Nanobody design against an actinomycete nuclear transport factor 2 family protein

The target was a nuclear transport factor 2 family protein from Actinomycetes, and the sequence used may represent a single domain of it.

Target sequence: MGVSEVHTLGRRFAHALADKDVPQLKQLLATDVDFRGLTPMKFWEAQDQDATIEIMLGTWFAPHENIDAILELNENDAVEDTAHVSYRFAITTPDGPHTAEQQAYYRTAGEQISYLRILCSGFRPVVD

The binder was a nanobody (VHH) of 112 residues.

Starting sequence: EVQLVESGGGLVQAGGSLRLSCVASGITIGGKALAWYRQPPGNERDWVATIGRNAIFYADSVKGRFTVSRDNAKNTLYLQMNSLEPEDTATYYCWDLLRGIWGQGTLVTVSS

Computed backbone of the complex, before any changes:
């Protein structure tokens, strides 16, 4: 039997991330969230919400990079206690337009994300 | 209360150098994402540089001329500006990512 009640946290997370909405991200992430991420060539780890947000918005989607739109947003059924959300962003960088896609698996505690694993495509340039 | 206070602005001739400071209180800045922005007269605020937990980024227009750094002991972010051009004339602001807090700004005027 699948549990699907957590998929709304995933959609809220994707939108908060796309909007770079730090207050909303602080509401969605547990203060002690267990975060790990994989971008091309690098692993990322954090054990609290501030460090997680610094990685996501200070380095991944940094202040000079604008997320212009969510191009795709999908949720698969949860696997027991582990939910899924994936999203693809249109991004404007100083080097021109890019696309990035992330696959996220998460677990929930008290209406917050307590466990978060993100695999990222990296920023891929949009070519004609 | 968290505050960011910029200083070091002033009038300088083209080709000159200037060092801006942003002193933080109410937070420690080590390991935190901070940025410099500038607002030219009559224009919108433009990004200049970011110093993050893992990386430092510069706008193309300032690469090679500007250097961002921090001194954790003084809880201060710096922007060293060399080879200044009239186009660098702006009010310069520092910004904290996690709290969304701006400093009050410091005016830099570069005369030709």
């Amino acid at each position: 039997m699948g549990v699907s009640e957590v998929h709304t946290l995933g959609r809220r997370f994707a939108h908060a991330l796309a909007d770079k909405d730090v207050p909303q991200l602080k509401q969605l992430l547990a203060t002690d969230v267990d975060f790990r991420g994989l971008t091309p060539m690098k692993f990322w780890e954090a054990q609290d919400q501030d460090a997680t947000i610094e990685i996501m918005l200070g380095t991944w989607f940094a202040p000079h990079e604008n997320i212009d739109a969510i191009l795709e947003l999908n949720e698969n059924d949860a696997v027991e206690d582990t939910a899924h959300v994936s999203y693809r962003f249109a991004i404007t960088t100083p080097d021109g337009p890019h696309t990035a896609e992330q696959q996220a698996y998460y677990r929930t505690a008290g209406e917050q994300i307590s466990y978060l694993r993100i695999l990222c495509s990296g920023f891929r340039p949009v070519v004609d | 209360e968290v505050q960011l206070v910029e200083s070091g602005g002033g009038l300088v001739q083209a080709g000159g150098s200037l060092r801006l400071s942003c002193v933080a209180s109410g937070i420690t800045i080590g390991g935190k994402a901070l940025a410099w922005y500038r607002q030219p007269p009559g224009n919108e605020r433009d990004w200049v540089a970011t110093i993050g937990r893992n990386a430092i980024f510069y706008a193309d227009s300032v690469k090679g001329r500007f250097t961002v750094s921090r001194d954790n002991a003084k809880n201060t972010l710096y922007l060293q500006m060399n080879s200044l051009e009239p186009e660098d004339t702006a009010t310069y602001y520092c910004w904290d990512l996690l709290r969304g807090i701006w400093g009050q700004g410091t005016l830099v005027t570069v005369s030709s």

The site on the target comprised helical residues (Val22, Lys26, Asp50, Ile53, Glu54, Ile55, Leu57, Gly58 and Thr59), strand residues (Lys42 and Trp44) and loop residues (Pro63, His64 and Pro94). Numbering runs sequentially along each chain and follows no antibody scheme. All structures and binding outcomes here were computed, with no affinity measurements behind them.

In the starting model, the nanobody's CDR1 and CDR3 met the target's helical surface, while CDR2, framework Trp47 and CDR3 Trp95 lay against the loop around target Pro63 and His64. CDR2 also reached target Trp44. Each design made a single change to the parent sequence, meaning the best one found up to that point.

Design 1. N54A, in CDR2, was predicted to be neutral. Alanine rested against target Trp44 as asparagine had, and binder Arg53 picked up a contact with target Ile55. The amide therefore seemed to contribute little. The starting sequence remained the parent.

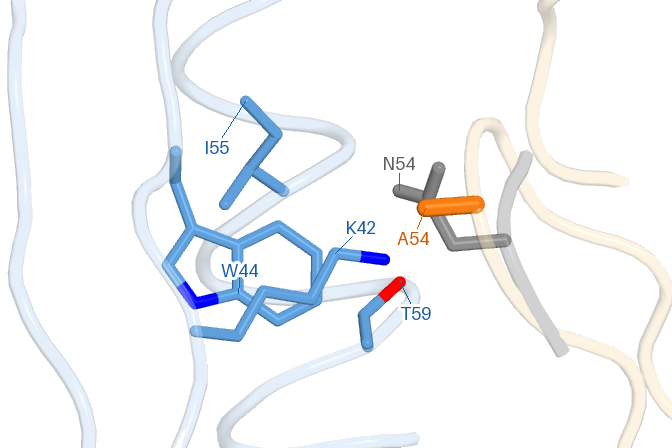
N54A beside target Lys42, Trp44, Ile55 and Thr59, with the old side chain in gray, the new one in orange and target residues in blue. Here and below, any dashes link polar atoms that lie close in one sampled model; some don't hold up in repeat predictions, and the text doesn't count them.

Design 2. F57N, in CDR2, gave a far poorer predicted binder. Binder Phe57 had lain against target Ala62 and His64, and with asparagine the complex could not be modelled with confidence. A small polar group probably could not replace the ring's broad nonpolar face. The change was dropped.

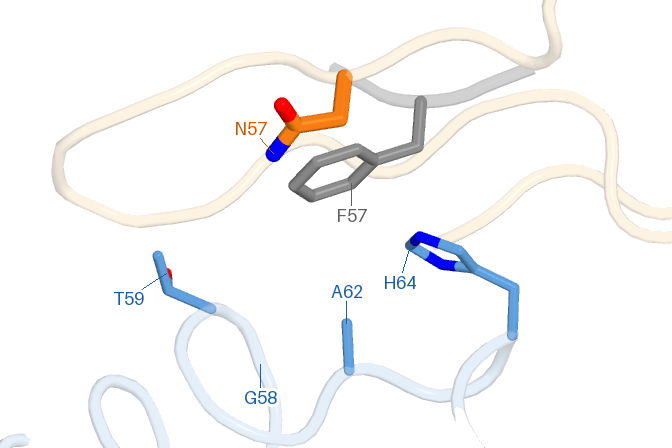
F57N with target Gly58, Thr59, Ala62 and His64.

Design 3. L98F, in CDR3, was predicted to be strongly deleterious and was set aside. Binder Leu98 had fitted against Asp50, Ile53 and Glu54 on the target helix, whereas phenylalanine yielded no reliable binding geometry. As both are hydrophobic, the larger, rigid ring was the likely difficulty.

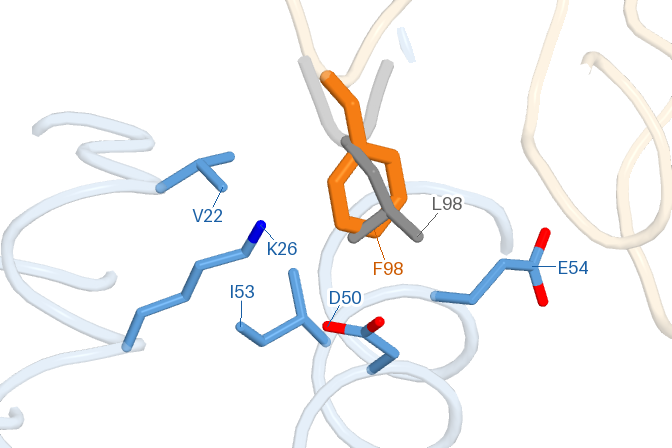
L98F with target Val22, Lys26, Asp50, Ile53 and Glu54.

Design 4. G31Y, in CDR1, left predicted binding about the same. Glycine had only grazed target Glu54, and tyrosine did no more. The position appeared to lie at the edge of the interface, where a ring could be tolerated without finding a partner. The parent sequence kept glycine.

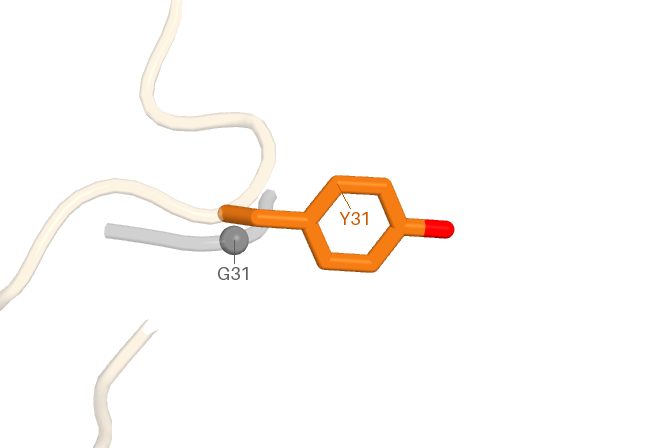
G31Y, with no target residue near enough to be drawn.

Design 5. With F57Y, the nanobody was a poorer predicted binder. The ring that had met target Ala62 and His64 now carried a hydroxyl, and the model could not settle on a trustworthy placement. The penalty was smaller than with asparagine, suggesting that the ring had value but that added polarity or length was unwelcome. Phenylalanine stayed.

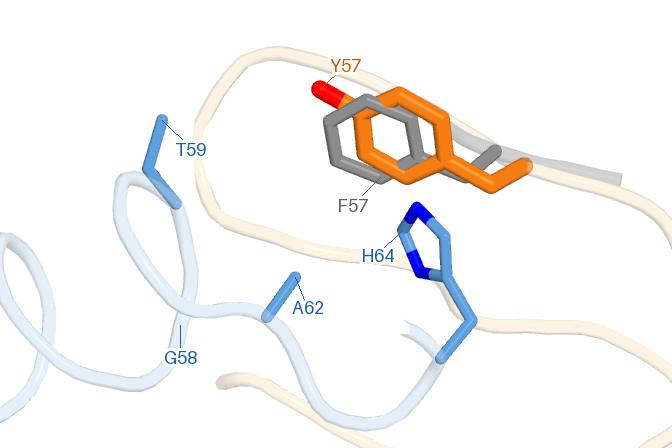
F57Y with target Gly58, Thr59, Ala62 and His64.

Design 6. A33T, in CDR1, produced a far better predicted binder and became the parent sequence. Alanine had offered only a backbone hydrogen bond to target Glu54. Threonine kept it, added a side-chain hydrogen bond to the same residue and nestled against target Gly58 and Pro63. Its compact pairing of hydroxyl and methyl apparently suited this partly polar spot.
In CDR3, Leu97 gained contact with target Glu54, Leu98 a backbone hydrogen bond to target Lys26, and Arg99 a salt bridge with target Asp50. Binder Asn54 lost its contact with target Trp44, and binder Asp60 no longer sat near the like-charged target Asp95.

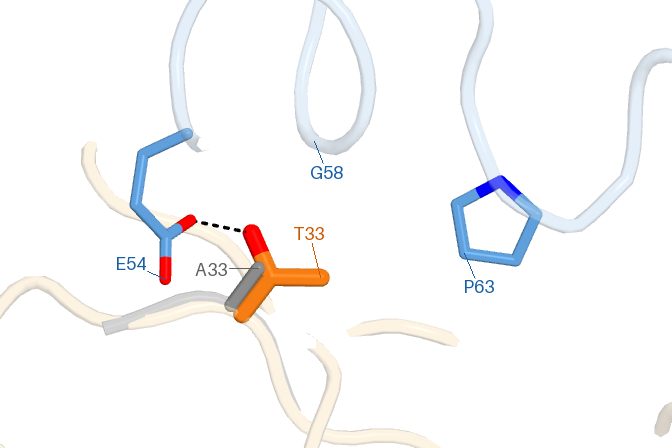
A33T with target Glu54, Gly58 and Pro63.

Design 7. L97A, in CDR3, was predicted to be highly deleterious and was not kept. Leucine had spanned target Glu54 and Leu57, but alanine reached only Leu57. Binder Thr33 also lost its side-chain hydrogen bond to target Glu54, and binder Leu98 its contact there. New contacts from binder Thr33 to the target Gly58 backbone, and from binder Ala35 and Tyr37 to target Pro63, did not compensate. Leucine may have helped seat its neighbours on the helix.

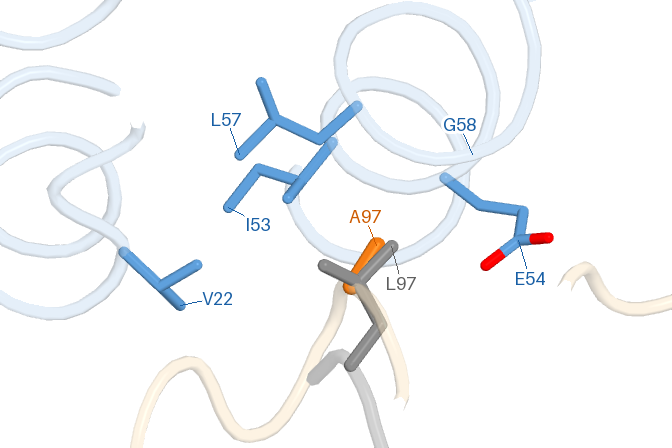
L97A with target Val22, Ile53, Glu54, Leu57 and Gly58.

Design 8. T50R, in CDR2, made a much poorer predicted binder. Threonine had touched target Pro63. Arginine kept that contact, added target Ala62 and hydrogen-bonded to the target Gly58 backbone, so the contacts alone did not explain the loss. A long, charged side chain may have been costly to bury here. Threonine was retained.

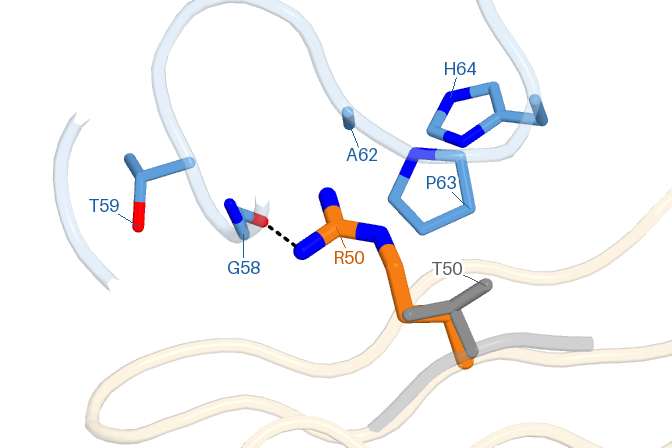
T50R with target Gly58, Thr59, Ala62, Pro63 and His64.

Design 9. G52N, in CDR2, was predicted to be beneficial and joined A33T in the parent sequence. Glycine had made no consistent contact, whereas asparagine hydrogen-bonded to the backbone of target Gly58. Binder Thr50 also came to lie against target His64 and form a hydrogen bond with it. A short amide suits an accessible backbone group, and it may have steadied the neighbouring part of CDR2 too.

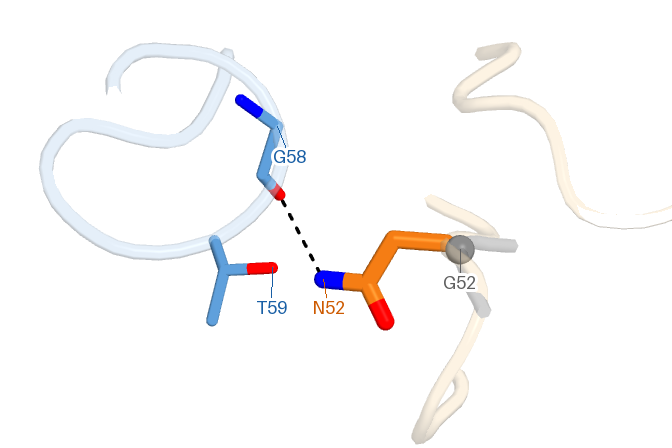
G52N with target Gly58 and Thr59.

Design 10. L97N resulted in a poorer predicted binder and was discarded. Asparagine exchanged leucine's packing against target Glu54 and Leu57 for a hydrogen bond to the Leu57 backbone and contact with Pro63. Binder Leu98 lost its hydrogen bond to target Lys26 and its contact with Glu54. Binder Thr33, Ala35 and Trp47 made new contacts with target Gly58, Pro63 and Pro94, respectively. As with alanine, gains elsewhere seemed not to repay a looser fit of CDR3 on the helix.

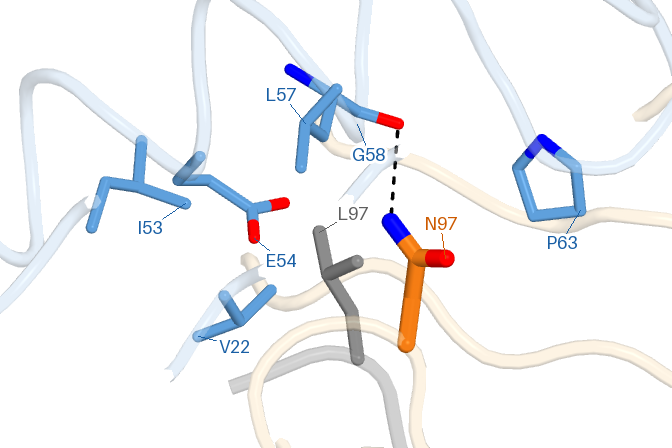
L97N with target Val22, Ile53, Glu54, Leu57, Gly58 and Pro63.

Design 11. L98Y was predicted to be deleterious, so leucine stayed. Tyrosine touched target Lys26 and Asp50 and hydrogen-bonded to Asp50, but gave up the backbone hydrogen bond to Lys26 and the packing against Ile53 and Glu54. Binder Ala35 and Trp47 gained contacts with target Pro63 and Pro94. The new polar interaction appeared to be worth less than leucine's close fit.

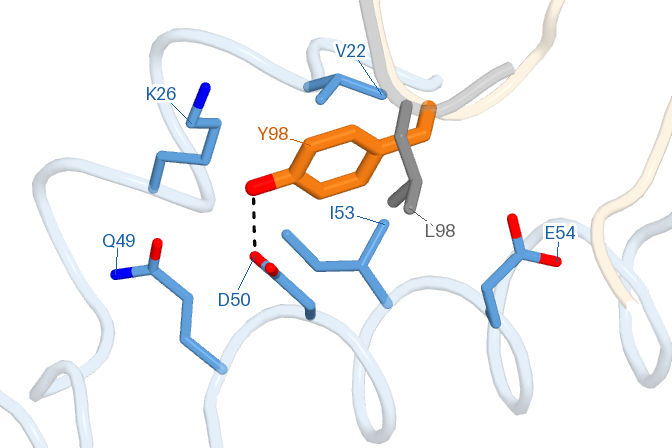
L98Y with target Val22, Lys26, Gln49, Asp50, Ile53 and Glu54.

Design 12. For L98V, the result was a poorer predicted binder. Valine preserved the backbone hydrogen bond to target Lys26 and the contacts with Asp50 and Glu54, but fell short of Ile53. Binder Thr50 also lost its hold on target His64. Neither ring had reproduced the Ile53 contact in a reliable model, so leucine's particular length and shape probably mattered. The parent sequence was unchanged.

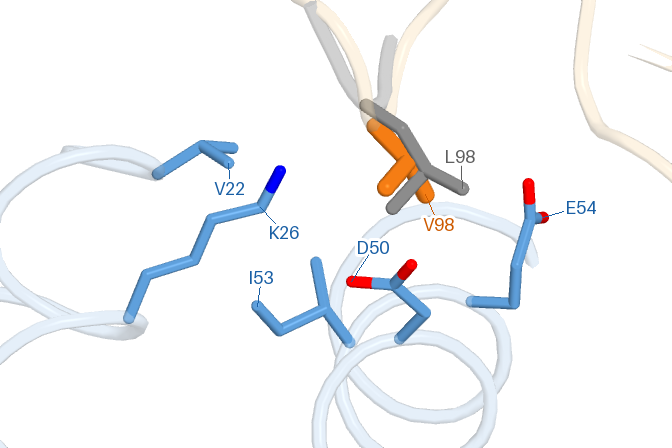
L98V with target Val22, Lys26, Asp50, Ile53 and Glu54.

Design 13. T33W was predicted to be severely deleterious and was rejected. Threonine had hydrogen-bonded to target Glu54 while fitting against Gly58 and Pro63, and with tryptophan no dependable complex emerged. The indole was probably too large for the space between the target's helix and loop.

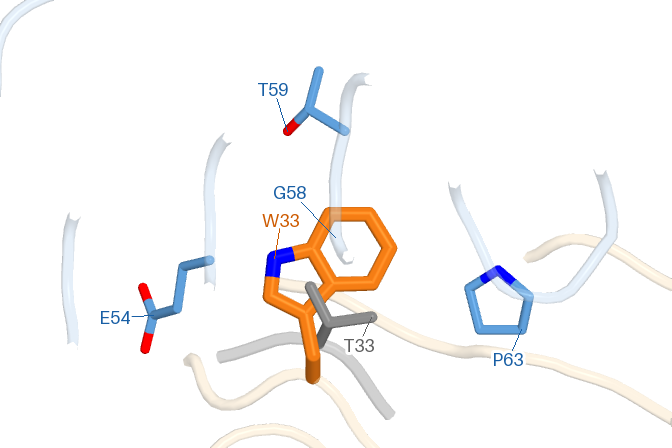
T33W with target Glu54, Gly58, Thr59 and Pro63.

Design 14. T50W yielded a far poorer predicted binder. Tryptophan covered target Ala62, Pro63 and His64 but lacked threonine's hydrogen bond to His64. Arginine had fared badly before that bond appeared, so excess bulk was the more likely shared cause. The change was not carried forward.

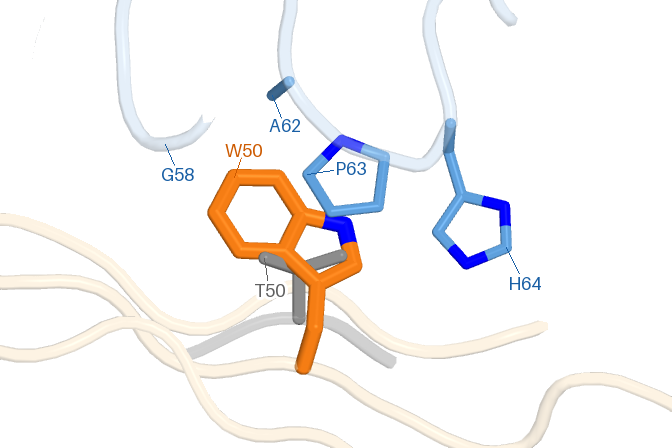
T50W with target Gly58, Ala62, Pro63 and His64.

Design 15. T33Y was a much poorer predicted binder, and threonine remained. The hydrogen bonds to target Glu54 and the fit against Gly58 and Pro63 gave way to an uncertain model of the complex. Tyrosine also has a hydroxyl, but carries it at the end of a ring that presumably could not fit.

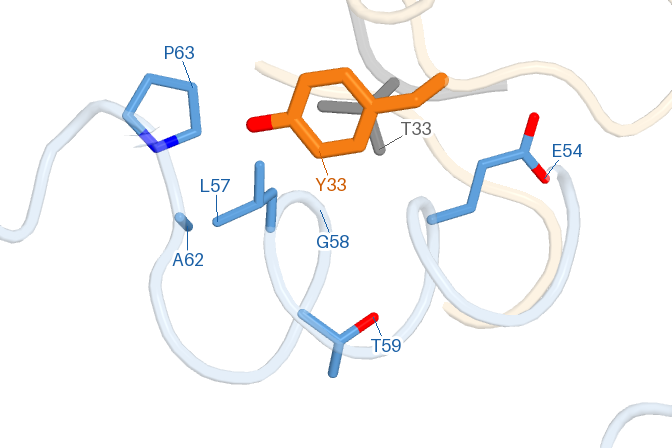
T33Y with target Glu54, Leu57, Gly58, Thr59, Ala62 and Pro63.

Design 16. L97F was predicted to be strongly deleterious and was abandoned. Phenylalanine kept leucine's contacts with target Glu54 and Leu57 and extended to Val22, Ile53, Gly58 and Pro63. Binder Arg99 moved away from the like-charged target Lys26, but binder Leu98 lost its hydrogen bond to Lys26 and its contact with Glu54. Every substitution at binder position 97 had broken that last contact, suggesting that correct seating of CDR3 mattered more than the area covered.

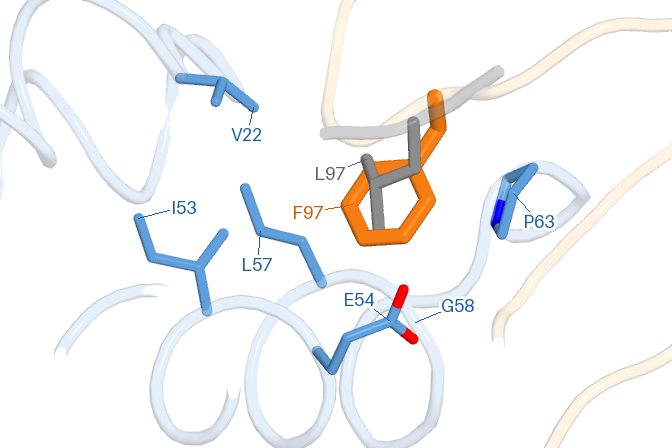
L97F with target Val22, Ile53, Glu54, Leu57, Gly58 and Pro63.

Design 17. N54E gave a better predicted binder and entered the parent sequence alongside A33T and G52N. Binder Asn54 had by now only brushed target Lys42, Trp44 and Thr59. Glutamate formed a salt bridge with Lys42 and lay against Trp44. Since alanine had touched Trp44 without benefit in an earlier background, the complementary charge was the likelier source of the gain.

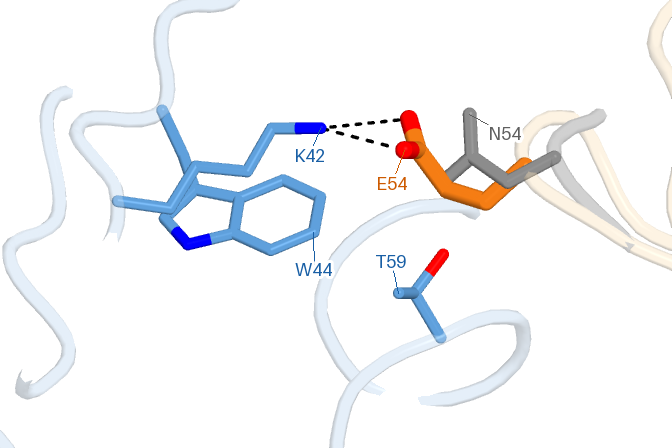
N54E with target Lys42, Trp44 and Thr59.

Design 18. With T33F, the design was a far poorer predicted binder, and the change was dropped. Phenylalanine still met target Gly58 and Pro63 but lost the backbone and side-chain hydrogen bonds to target Glu54. Binder Lys32 lost contact with that glutamate, and binder Thr50 lost its Pro63 contact and His64 hydrogen bond. In keeping with tryptophan and tyrosine, the ring seemed to wedge the surfaces apart.

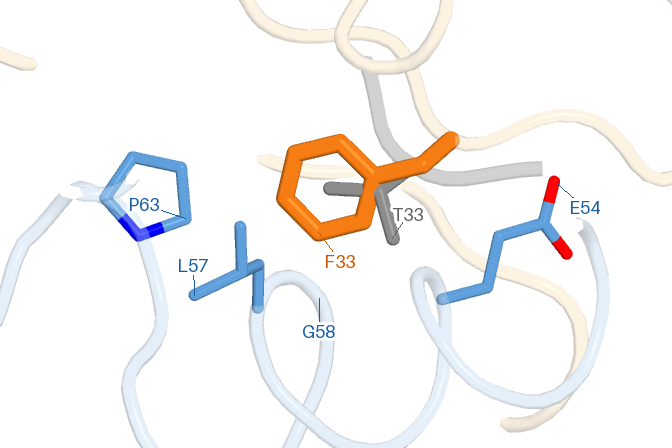
T33F with target Glu54, Leu57, Gly58 and Pro63.

Design 19. E54K, on the binder, was predicted to be deleterious, and glutamate was kept. The salt bridge with target Lys42 and the contact with Trp44 were replaced by a close approach of like charges. Binder Lys32 also lost contact with target Glu54. The reversal supported the inference that charge governed the preference at this position.

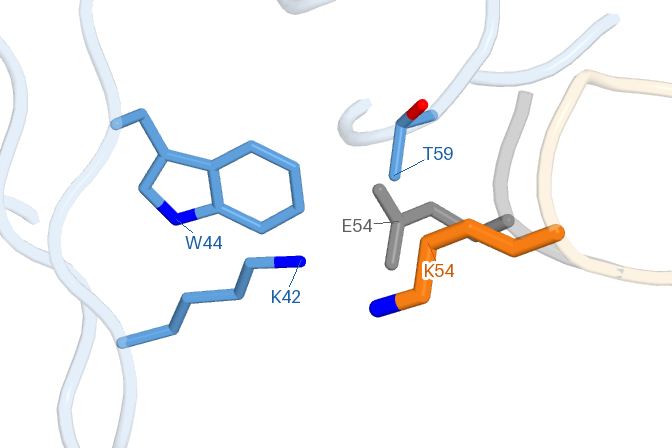
E54K with target Lys42, Trp44 and Thr59.

The best sequence overall was design 17, carrying A33T, G52N and N54E. It was a far better predicted binder than the starting nanobody, and its interface was modelled with confidence.

Final sequence: EVQLVESGGGLVQAGGSLRLSCVASGITIGGKTLAWYRQPPGNERDWVATINREAIFYADSVKGRFTVSRDNAKNTLYLQMNSLEPEDTATYYCWDLLRGIWGQGTLVTVSS

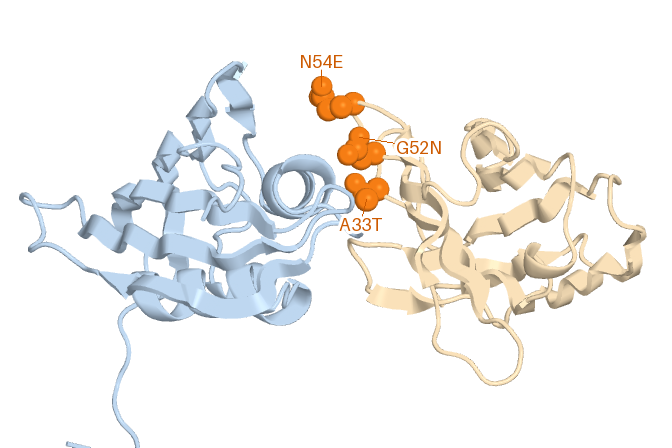
The whole final complex, with the target in pale blue, the binder in pale orange and the side chains changed by A33T, G52N and N54E as orange spheres.

For this target, the predictions favored compact, polar side chains where the helix meets the loop. Binder Thr33, the largest single gain, hydrogen-bonded to target Glu54 and fitted against Gly58 and Pro63. Binder Asn52 engaged the target Gly58 backbone, and binder Thr50 met Pro63 and His64. Beside target Lys42, they favored an acidic residue at binder position 54.

Around these, they favored leucine at binder positions 97 and 98, together covering target Asp50, Ile53, Glu54 and Leu57, and phenylalanine at binder position 57 against target His64. Binder Trp47 and Trp95 also lay against the target's loops, although neither was varied.

The predictions argued against aromatic rings at binder positions 33, 50, 97 and 98, arginine at 50, smaller replacements for either leucine, polar substitutes at 57 and lysine at 54. Extra contacts did not pay when they came at the expense of the close fit to target Glu54.